# Editing a minibinder against a Pseudovibrio Nudix hydrolase domain

Our target is a Nudix hydrolase domain-containing protein from Pseudovibrio.

Target sequence: MKRAASVCCITPDKEVLLVQRASPPSQGLWAFPGGKVEPHETPEAAARRELEEETGLRIGRLNLWRISRPLDGTDTPAYEIHVFLAPLARAPVSALSDAADARWVALEQALTLPLAGDMEPSLADLLRAN

Starting minibinder: QPILSLFDYIFLFDVALNAAVQAGGKSATINFKYLGFIVKIIIIYDPDVDKKKVILTIKPIDSNSEVEIIFIVDNDDDDDDDDDIEIEISFRDN

Co-folded model of the target and the binder:
Amino acid sequence: MKRAASVCCITPDKEVLLVQRASPPSQGLWAFPGGKVEPHETPEAAARRELEEETGLRIGRLNLWRISRPLDGTDTPAYEIHVFLAPLARAPVSALSDAADARWVALEQALTLPLAGDMEPSLADLLRAN
Amino acid sequence: QPILSLFDYIFLFDVALNAAVQAGGKSATINFKYLGFIVKIIIIYDPDVDKKKVILTIKPIDSNSEVEIIFIVDNDDDDDDDDDIEIEISFRDN
Repeated sequence: MKRAASVCCITPDKEVLLVQRASPPSQGLWAFPGGKVEPHETPEAAARRELEEETGLRIGRLNLWRISRPLDGTDTPAYEIHVFLAPLARAPVSALSDAADARWVALEQALTLPLAGDMEPSLADLLRAN
Repeated sequence: QPILSLFDYIFLFDVALNAAVQAGGKSATINFKYLGFIVKIIIIYDPDVDKKKVILTIKPIDSNSEVEIIFIVDNDDDDDDDDDIEIEISFRDN
């Protein structure tokens, strides 16, 4: 099973950082910053690297929040996605690398976007964690 | 009267730590409201030792009491054995 890592950056005002994919297979869909875990790389290191590559944000503290195994219409998941949580104050971001756009989005608005993967349960949980 | 949980304090501590990382080799001040508290984060960069002093202040909006958490971090995110975070916590009733 392949490993991927992503990071949910969340502000005290309940905004999350989302990036829009620039390339297939998820082109045009919004997701947390993230990507594949490279050989000899931990999921946490991959999450931190992808965040900086895609948005320019440097982050210190990451906490493993959950592991998602999306099925994509099959009985066997192809990916194990390590999702980290990164609390921070809102900072300027840029869409870099393989991101067509990068935005801070209020949690309530995030659910209205065309989302990649299995993000809806995670966003719903963040809304309820109040 | 709002009350912060341990989770809330950990959340705010992480916000402060990550703000210090984002500041790089610069000083910064960040203010916001959180669950009925005024939160202030002051980051003071000391170029002589290449470290940052972070002052996290959490004060209920309608009270003179406050919690102050002070810690020092290296400006370098990636070091071999650093993790020497000195933390001081104080309460004030102004």

Every structure and binding effect here is a prediction, and nothing has been measured.

## D82Y

For binding to the target, D82Y is predicted to be beneficial. The aspartate, in the binder's second helix, has no lasting contact, whereas tyrosine rests against target G60. Glycine leaves its backbone exposed, which plausibly suits a flat ring. This variant becomes the reference, the best design so far, on which we build.

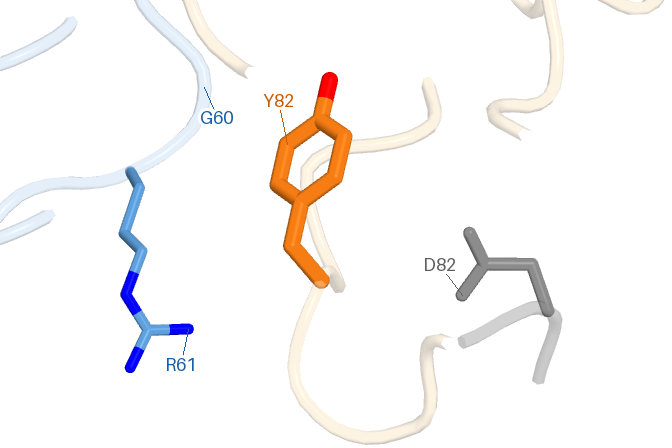
D82Y by target G60 and R61, old binder overlaid on the new pose, with the old side chain gray, the new orange and target residues blue. The close-ups each come from a single predicted structure, whose polar contacts are dashed; the discussion ignores those that don't recur across predictions.

## L17F/V21F/I30E/F32M

With L17F/V21F/I30E/F32M, predicted binding suffers. The new rings in the binder's first helix cover target residues R58 to R61, while its first strand still meets target A89 and P12. Binder Y82, however, loses target G60. The rings may crowd it out, but we cannot separate the four edits.

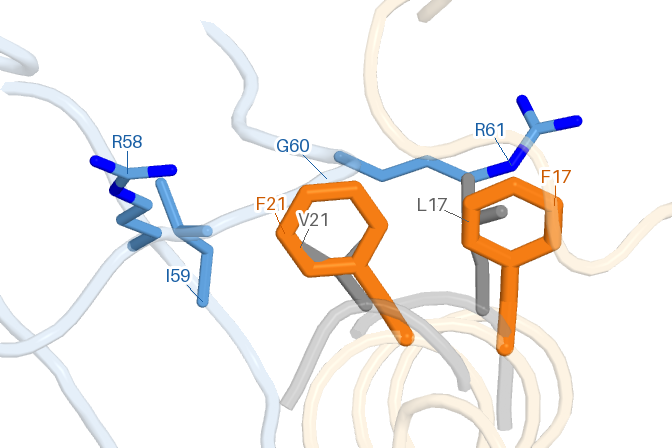
V21F and L17F with target R58, I59, G60 and R61.

## D14L

D14L on the target: probable impairment, and a large one in the model. In the first helix, binder D14 forms a salt bridge with target R61 and a hydrogen bond with target N63. Leucine can do neither, which may explain why the variant cannot be placed reliably.

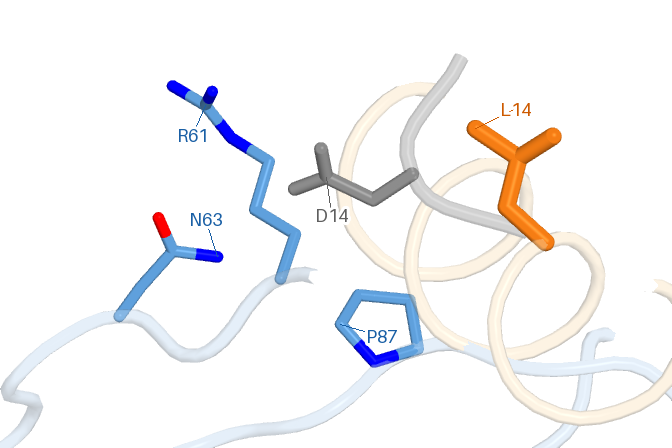
D14L overlaid on the earlier pose, with target R61, N63 and P87.

## F11L

For predicted binding, F11L is strongly detrimental. Binder F11, a helical turn before D14, lies against target P12 and P87, and with leucine no convincing complex emerges. Prolines pair well with aromatic faces, so a smaller, branched side chain is probably a poor substitute.

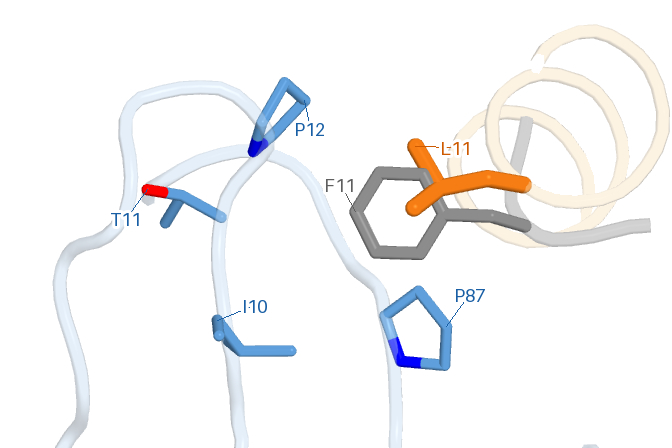
F11L with target I10, T11, P12 and P87.

## V15T/L17N/V21G/K33A

On the matter of V15T/L17N/V21G/K33A, modelled binding suffers badly. In the reference, binder V15 nestles among target P12 and P87 to A89, binder L17 and V21 cover target R58 to R61, and binder K33 only grazes target D13. The variant's placement is uncertain, perhaps because the helix gives up so much nonpolar surface.

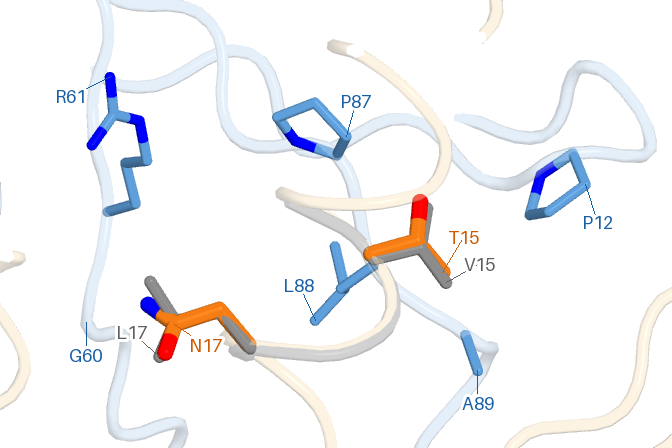
V15T and L17N overlaid on the earlier pose, with target P12, R61 and P87 to A89.

## L35K/D79P

For L35K/D79P, the prediction is a probable improvement. Neither original residue holds a contact. Now K35, in a binder loop, brushes target N130, and P79, in the second helix, leans on target R48. Proline may also steady this aspartate-rich stretch, though either edit could be responsible. Both enter the reference.

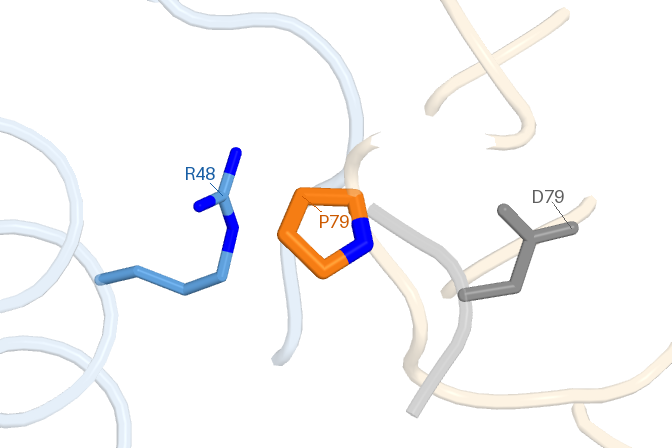
D79P by target R48, old binder overlaid on the new pose.

## A19N

For binding to the target, A19N is predicted to be very detrimental. Binder A19, in the first helix, has no regular partner on the target, and the asparagine variant finds no dependable docking position. The contacts do not explain this loss.

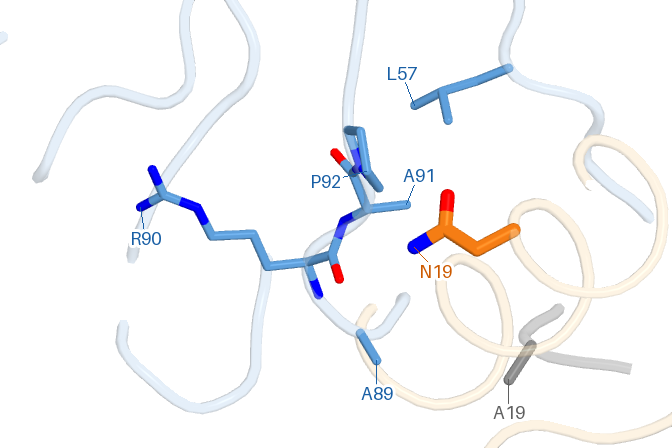
A19N overlaid on the earlier pose, with target L57 and A89 to P92.

## F32S/Y82H

When we come to F32S/Y82H, computed binding suffers. Serine trades the first strand's F32 contact with target P12 for a hydrogen bond to target D13, and histidine lets go of target G60. The new bond apparently does not make up for the lost packing.

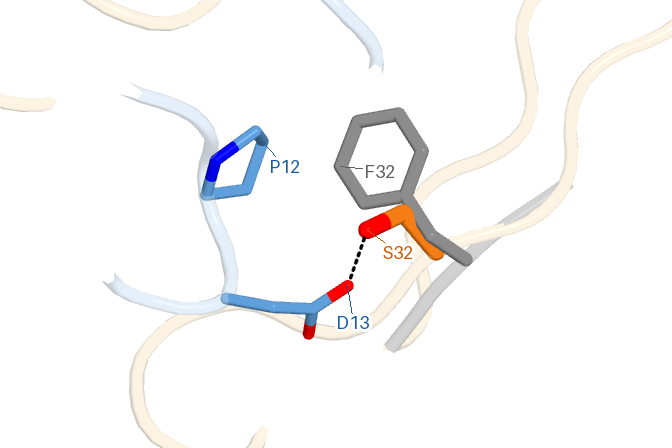
F32S with target P12 and D13.

## K33R/K35S

K33R/K35S on the target: a probable wash, by prediction. Arginine skims target D13 just as lysine does, and serine gives up only a faint touch on target N130. These contacts seem to matter little, and we keep the reference.

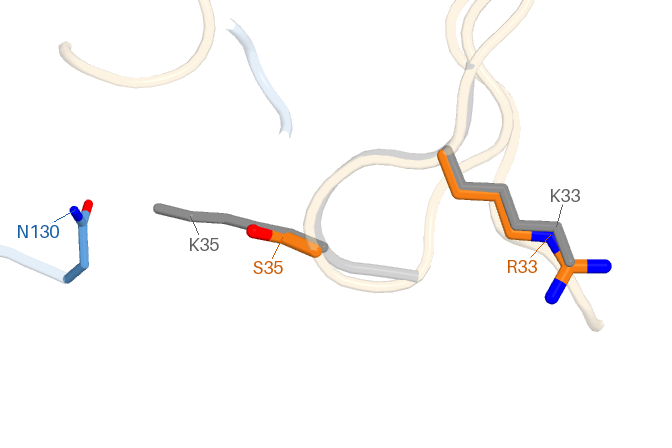
K33R and K35S with target N130.

## N18I/D76E/P79E/Y82M

For modelled binding, N18I/D76E/P79E/Y82M is severely detrimental, and no trustworthy arrangement appears. Binder N18 reaches from the first helix to hydrogen-bond with the backbone of target G60, R61 and P87, which isoleucine's side chain cannot do. That is a likely cause, although the edits also replace the partners of target R48 and G60 in the second helix.

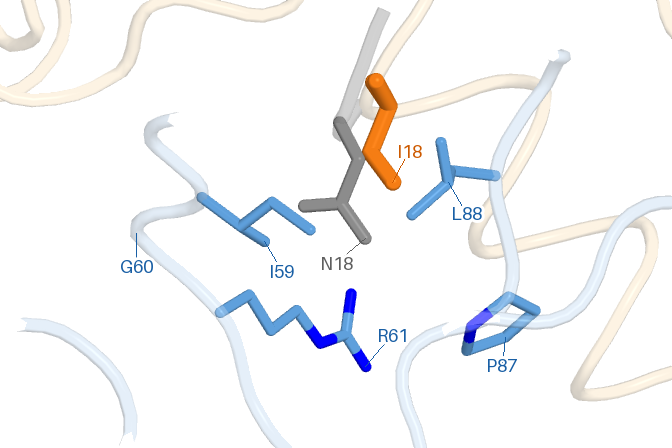
N18I with target I59 to R61, P87 and L88.

## F11W/G24N/K33R/Y82F

With F11W/G24N/K33R/Y82F, predicted binding suffers greatly. Tryptophan keeps target P87 and reaches target I10, but both it and binder V15 lose target P12. Binder N24, in a loop, gains a hydrogen bond to target R58, and the other two positions keep their contacts. Losing the proline is a reasonable suspect, though it is not isolated here.

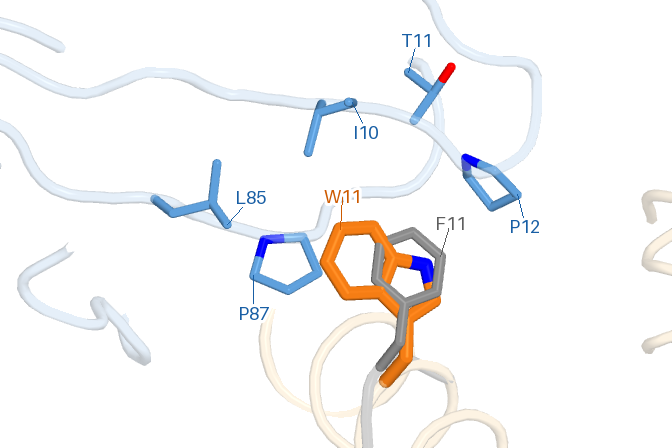
F11W with target I10, P12, L85 and P87.

## F11A/P79E

For F11A/P79E, the model points to a major impairment. Alanine removes the ring lying against target P12 and P87, glutamate replaces the proline beside target R48, and the binder has no clear placement. Given F11L, the missing aromatic ring could be enough.

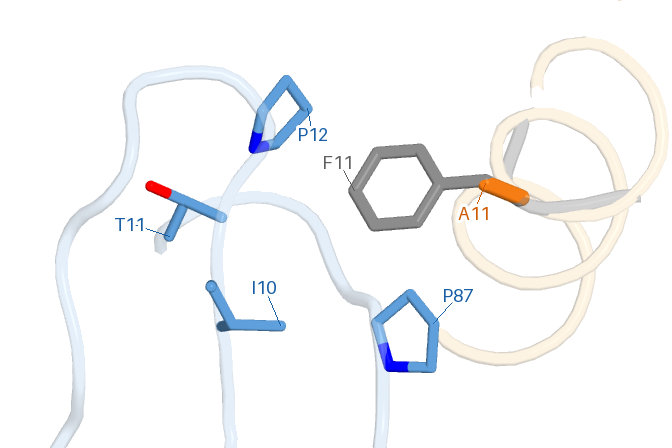
F11A with target I10, T11, P12 and P87.

## N18R

For binding to the target, N18R is predicted to be highly detrimental. This time binder N18 changes alone, and again no reliable complex forms. Its short amide bridges the backbone of target G60, R61 and P87, and arginine is probably too long for that geometry.

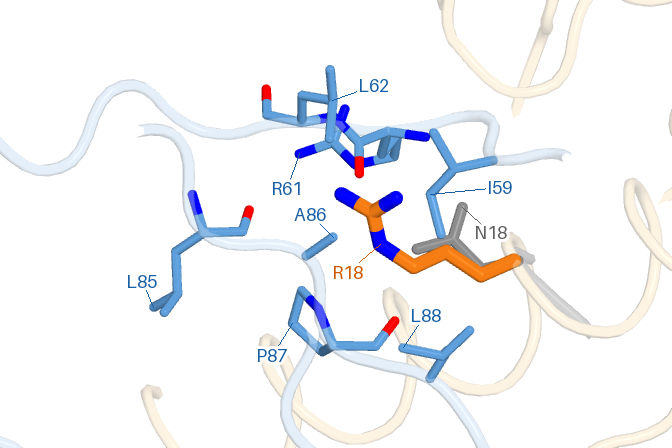
N18R overlaid on the earlier pose, with target I59, R61, P87 and L88.

## Y82D

On the matter of Y82D, computed binding suffers. Restoring the original aspartate removes the ring from target G60. Binder P79 picks up a contact with that glycine, evidently without compensating, so tyrosine stays.

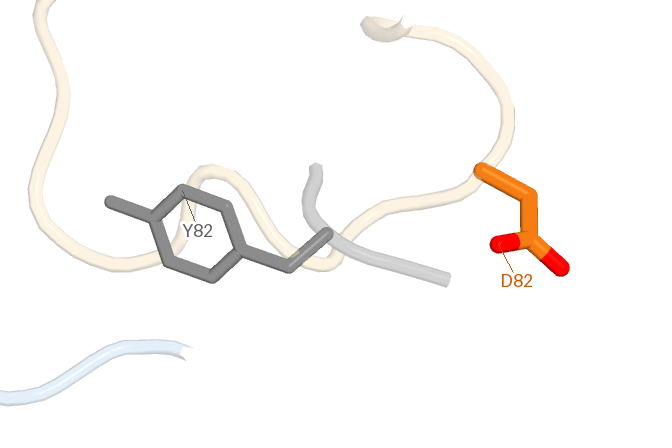
Y82D, old binder overlaid on the new pose, with no target residue close enough to draw.

## A19N/A28E/I38L/S90K

A19N/A28E/I38L/S90K on the target: probable improvement, in the model. Binder N19 now sits against target L88 and A89 and hydrogen-bonds to the latter's backbone, while binder I30 loses target A89. The three strand edits make no sustained target contact.

Remember that A19N alone is predicted to do great harm. Its companions may help the fold accommodate it, but the contacts do not show how. We carry all four into the reference.

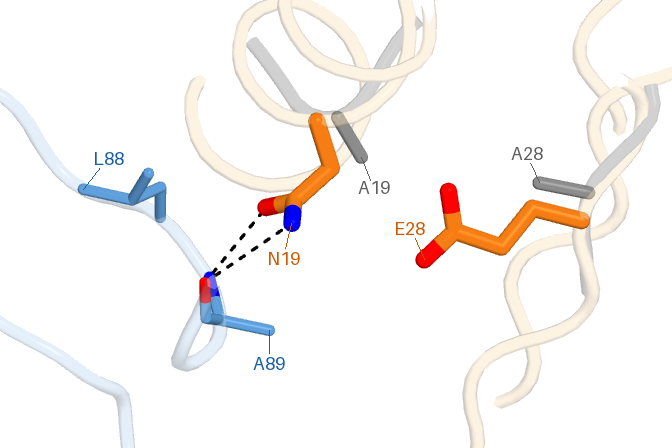
A19N and A28E with target L88 and A89.

## T29I

For predicted binding, T29I is neutral. Neither side chain at this first-strand position engages the target, so the reference stands.

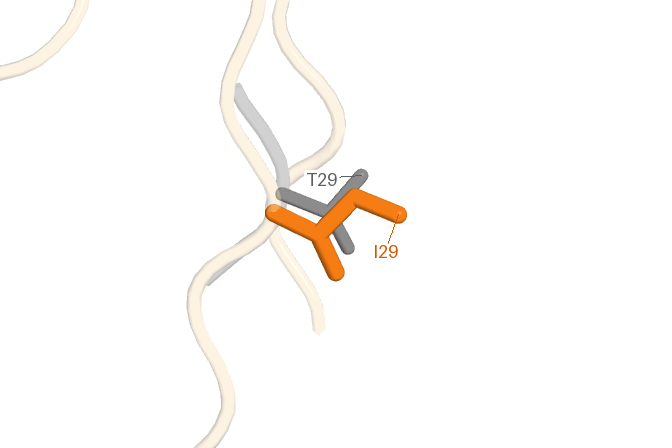
T29I, with no target residue close enough to draw.

## N19S/I72V

With N19S/I72V, modelled binding suffers. Serine keeps the hydrogen bond to the backbone of target A89 but loses asparagine's packing against target L88 and A89, although binder I30 regains the latter. The bond alone seems insufficient, but I72V, in a strand with no target contact at that position, may also contribute.

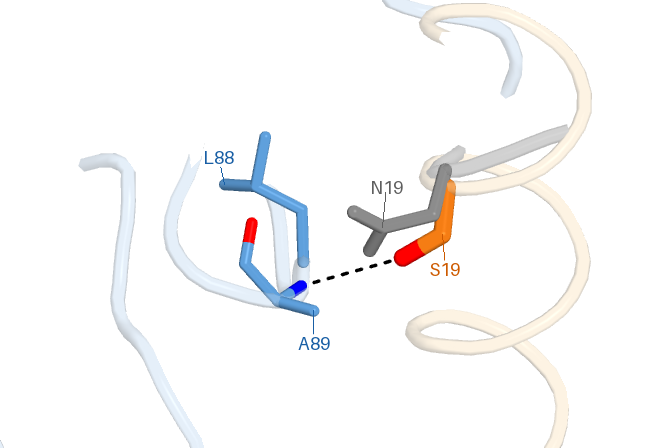
N19S with target L88 and A89.

## D14K/L17F/Q22R/Y34L

For D14K/L17F/Q22R/Y34L, the prediction is a large impairment. Lysine still bonds to target N63, but reversing the charge forfeits the salt bridge with target R61. Binder R22 drops the bond to the backbone of target R58, and binder F17 and L34 hardly reach target R61 and P12, respectively. Even the unedited binder N18 loses its bonds to target G60 and R61, suggesting that the helix sits less snugly.

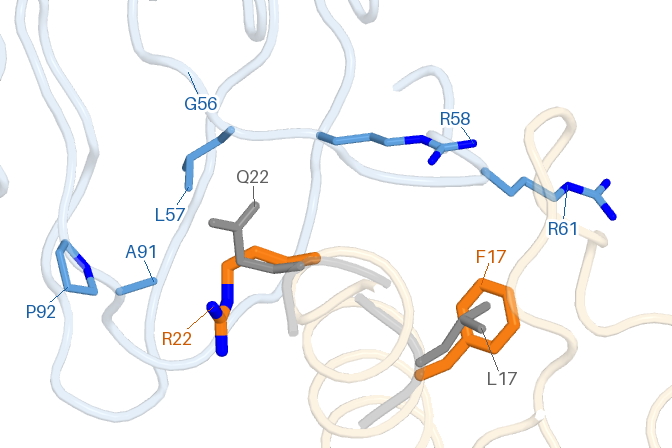
Q22R and L17F with target L57, R58, R61 and A91.

## Q22E/G24S/Y34R/D77N

For binding to the target, Q22E/G24S/Y34R/D77N is predicted to be detrimental. Binder S24 and N77 hydrogen-bond to target R58, but that residue loses its salt bridge with binder D77 and its backbone bond with binder Q22. Binder R34 bonds to the backbone of target P12 in place of tyrosine's packing, and binder K35 loses a bond to target N130. Together, the new bonds appear to be a poor exchange.

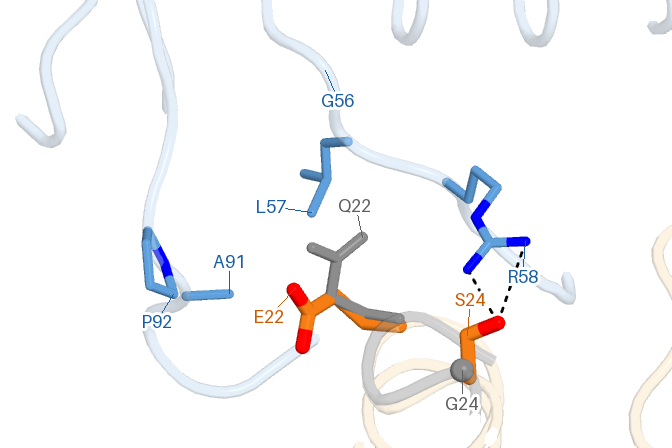
Q22E and G24S with target L57, R58 and A91.

## What this target wants from a binder

Our best design carries A19N/A28E/L35K/I38L/D79P/D82Y/S90K. It is predicted to bind far better than the start, with a confidently modelled interface.

Final sequence: QPILSLFDYIFLFDVALNNAVQAGGKSETINFKYKGFLVKIIIIYDPDVDKKKVILTIKPIDSNSEVEIIFIVDNDDDPDDYDDIEIEIKFRDN

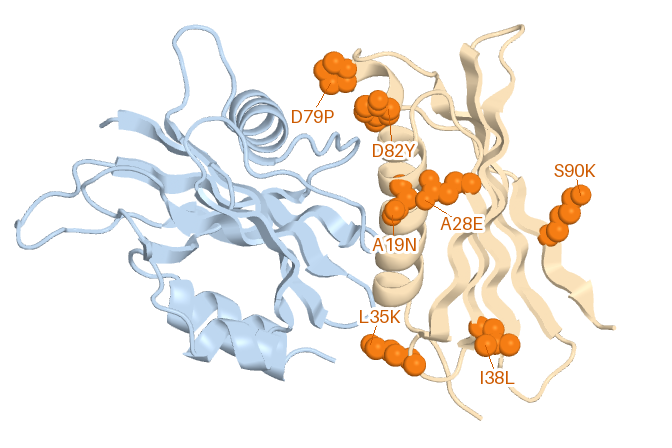
The final complex, target pale blue and binder pale orange, with side chains that differ from the start as orange spheres.

The predictions favor an interface carried by the binder's first helix. They want phenylalanine at 11 against target P12 and P87, aspartate at 14 for target R61 and N63, and asparagine at 18 to bond with the target's backbone. Every variant that replaces one of these fares far worse in the model.

Evidence from combined edits is less direct. It favors keeping the binder's aliphatic V15, L17 and V21, its aromatic F32 and Y34 around target P12, and its Q22 and acidic D77 at target R58. At the edges, the predictions favor binder Y82 over target G60, binder P79 together with K35, and binder N19 when E28, L38 and K90 accompany it.

What they disfavor is resizing binder residue 11, removing the negative charge at 14, replacing the amide at 18, or trading nonpolar packing for extra hydrogen bonds at the rim.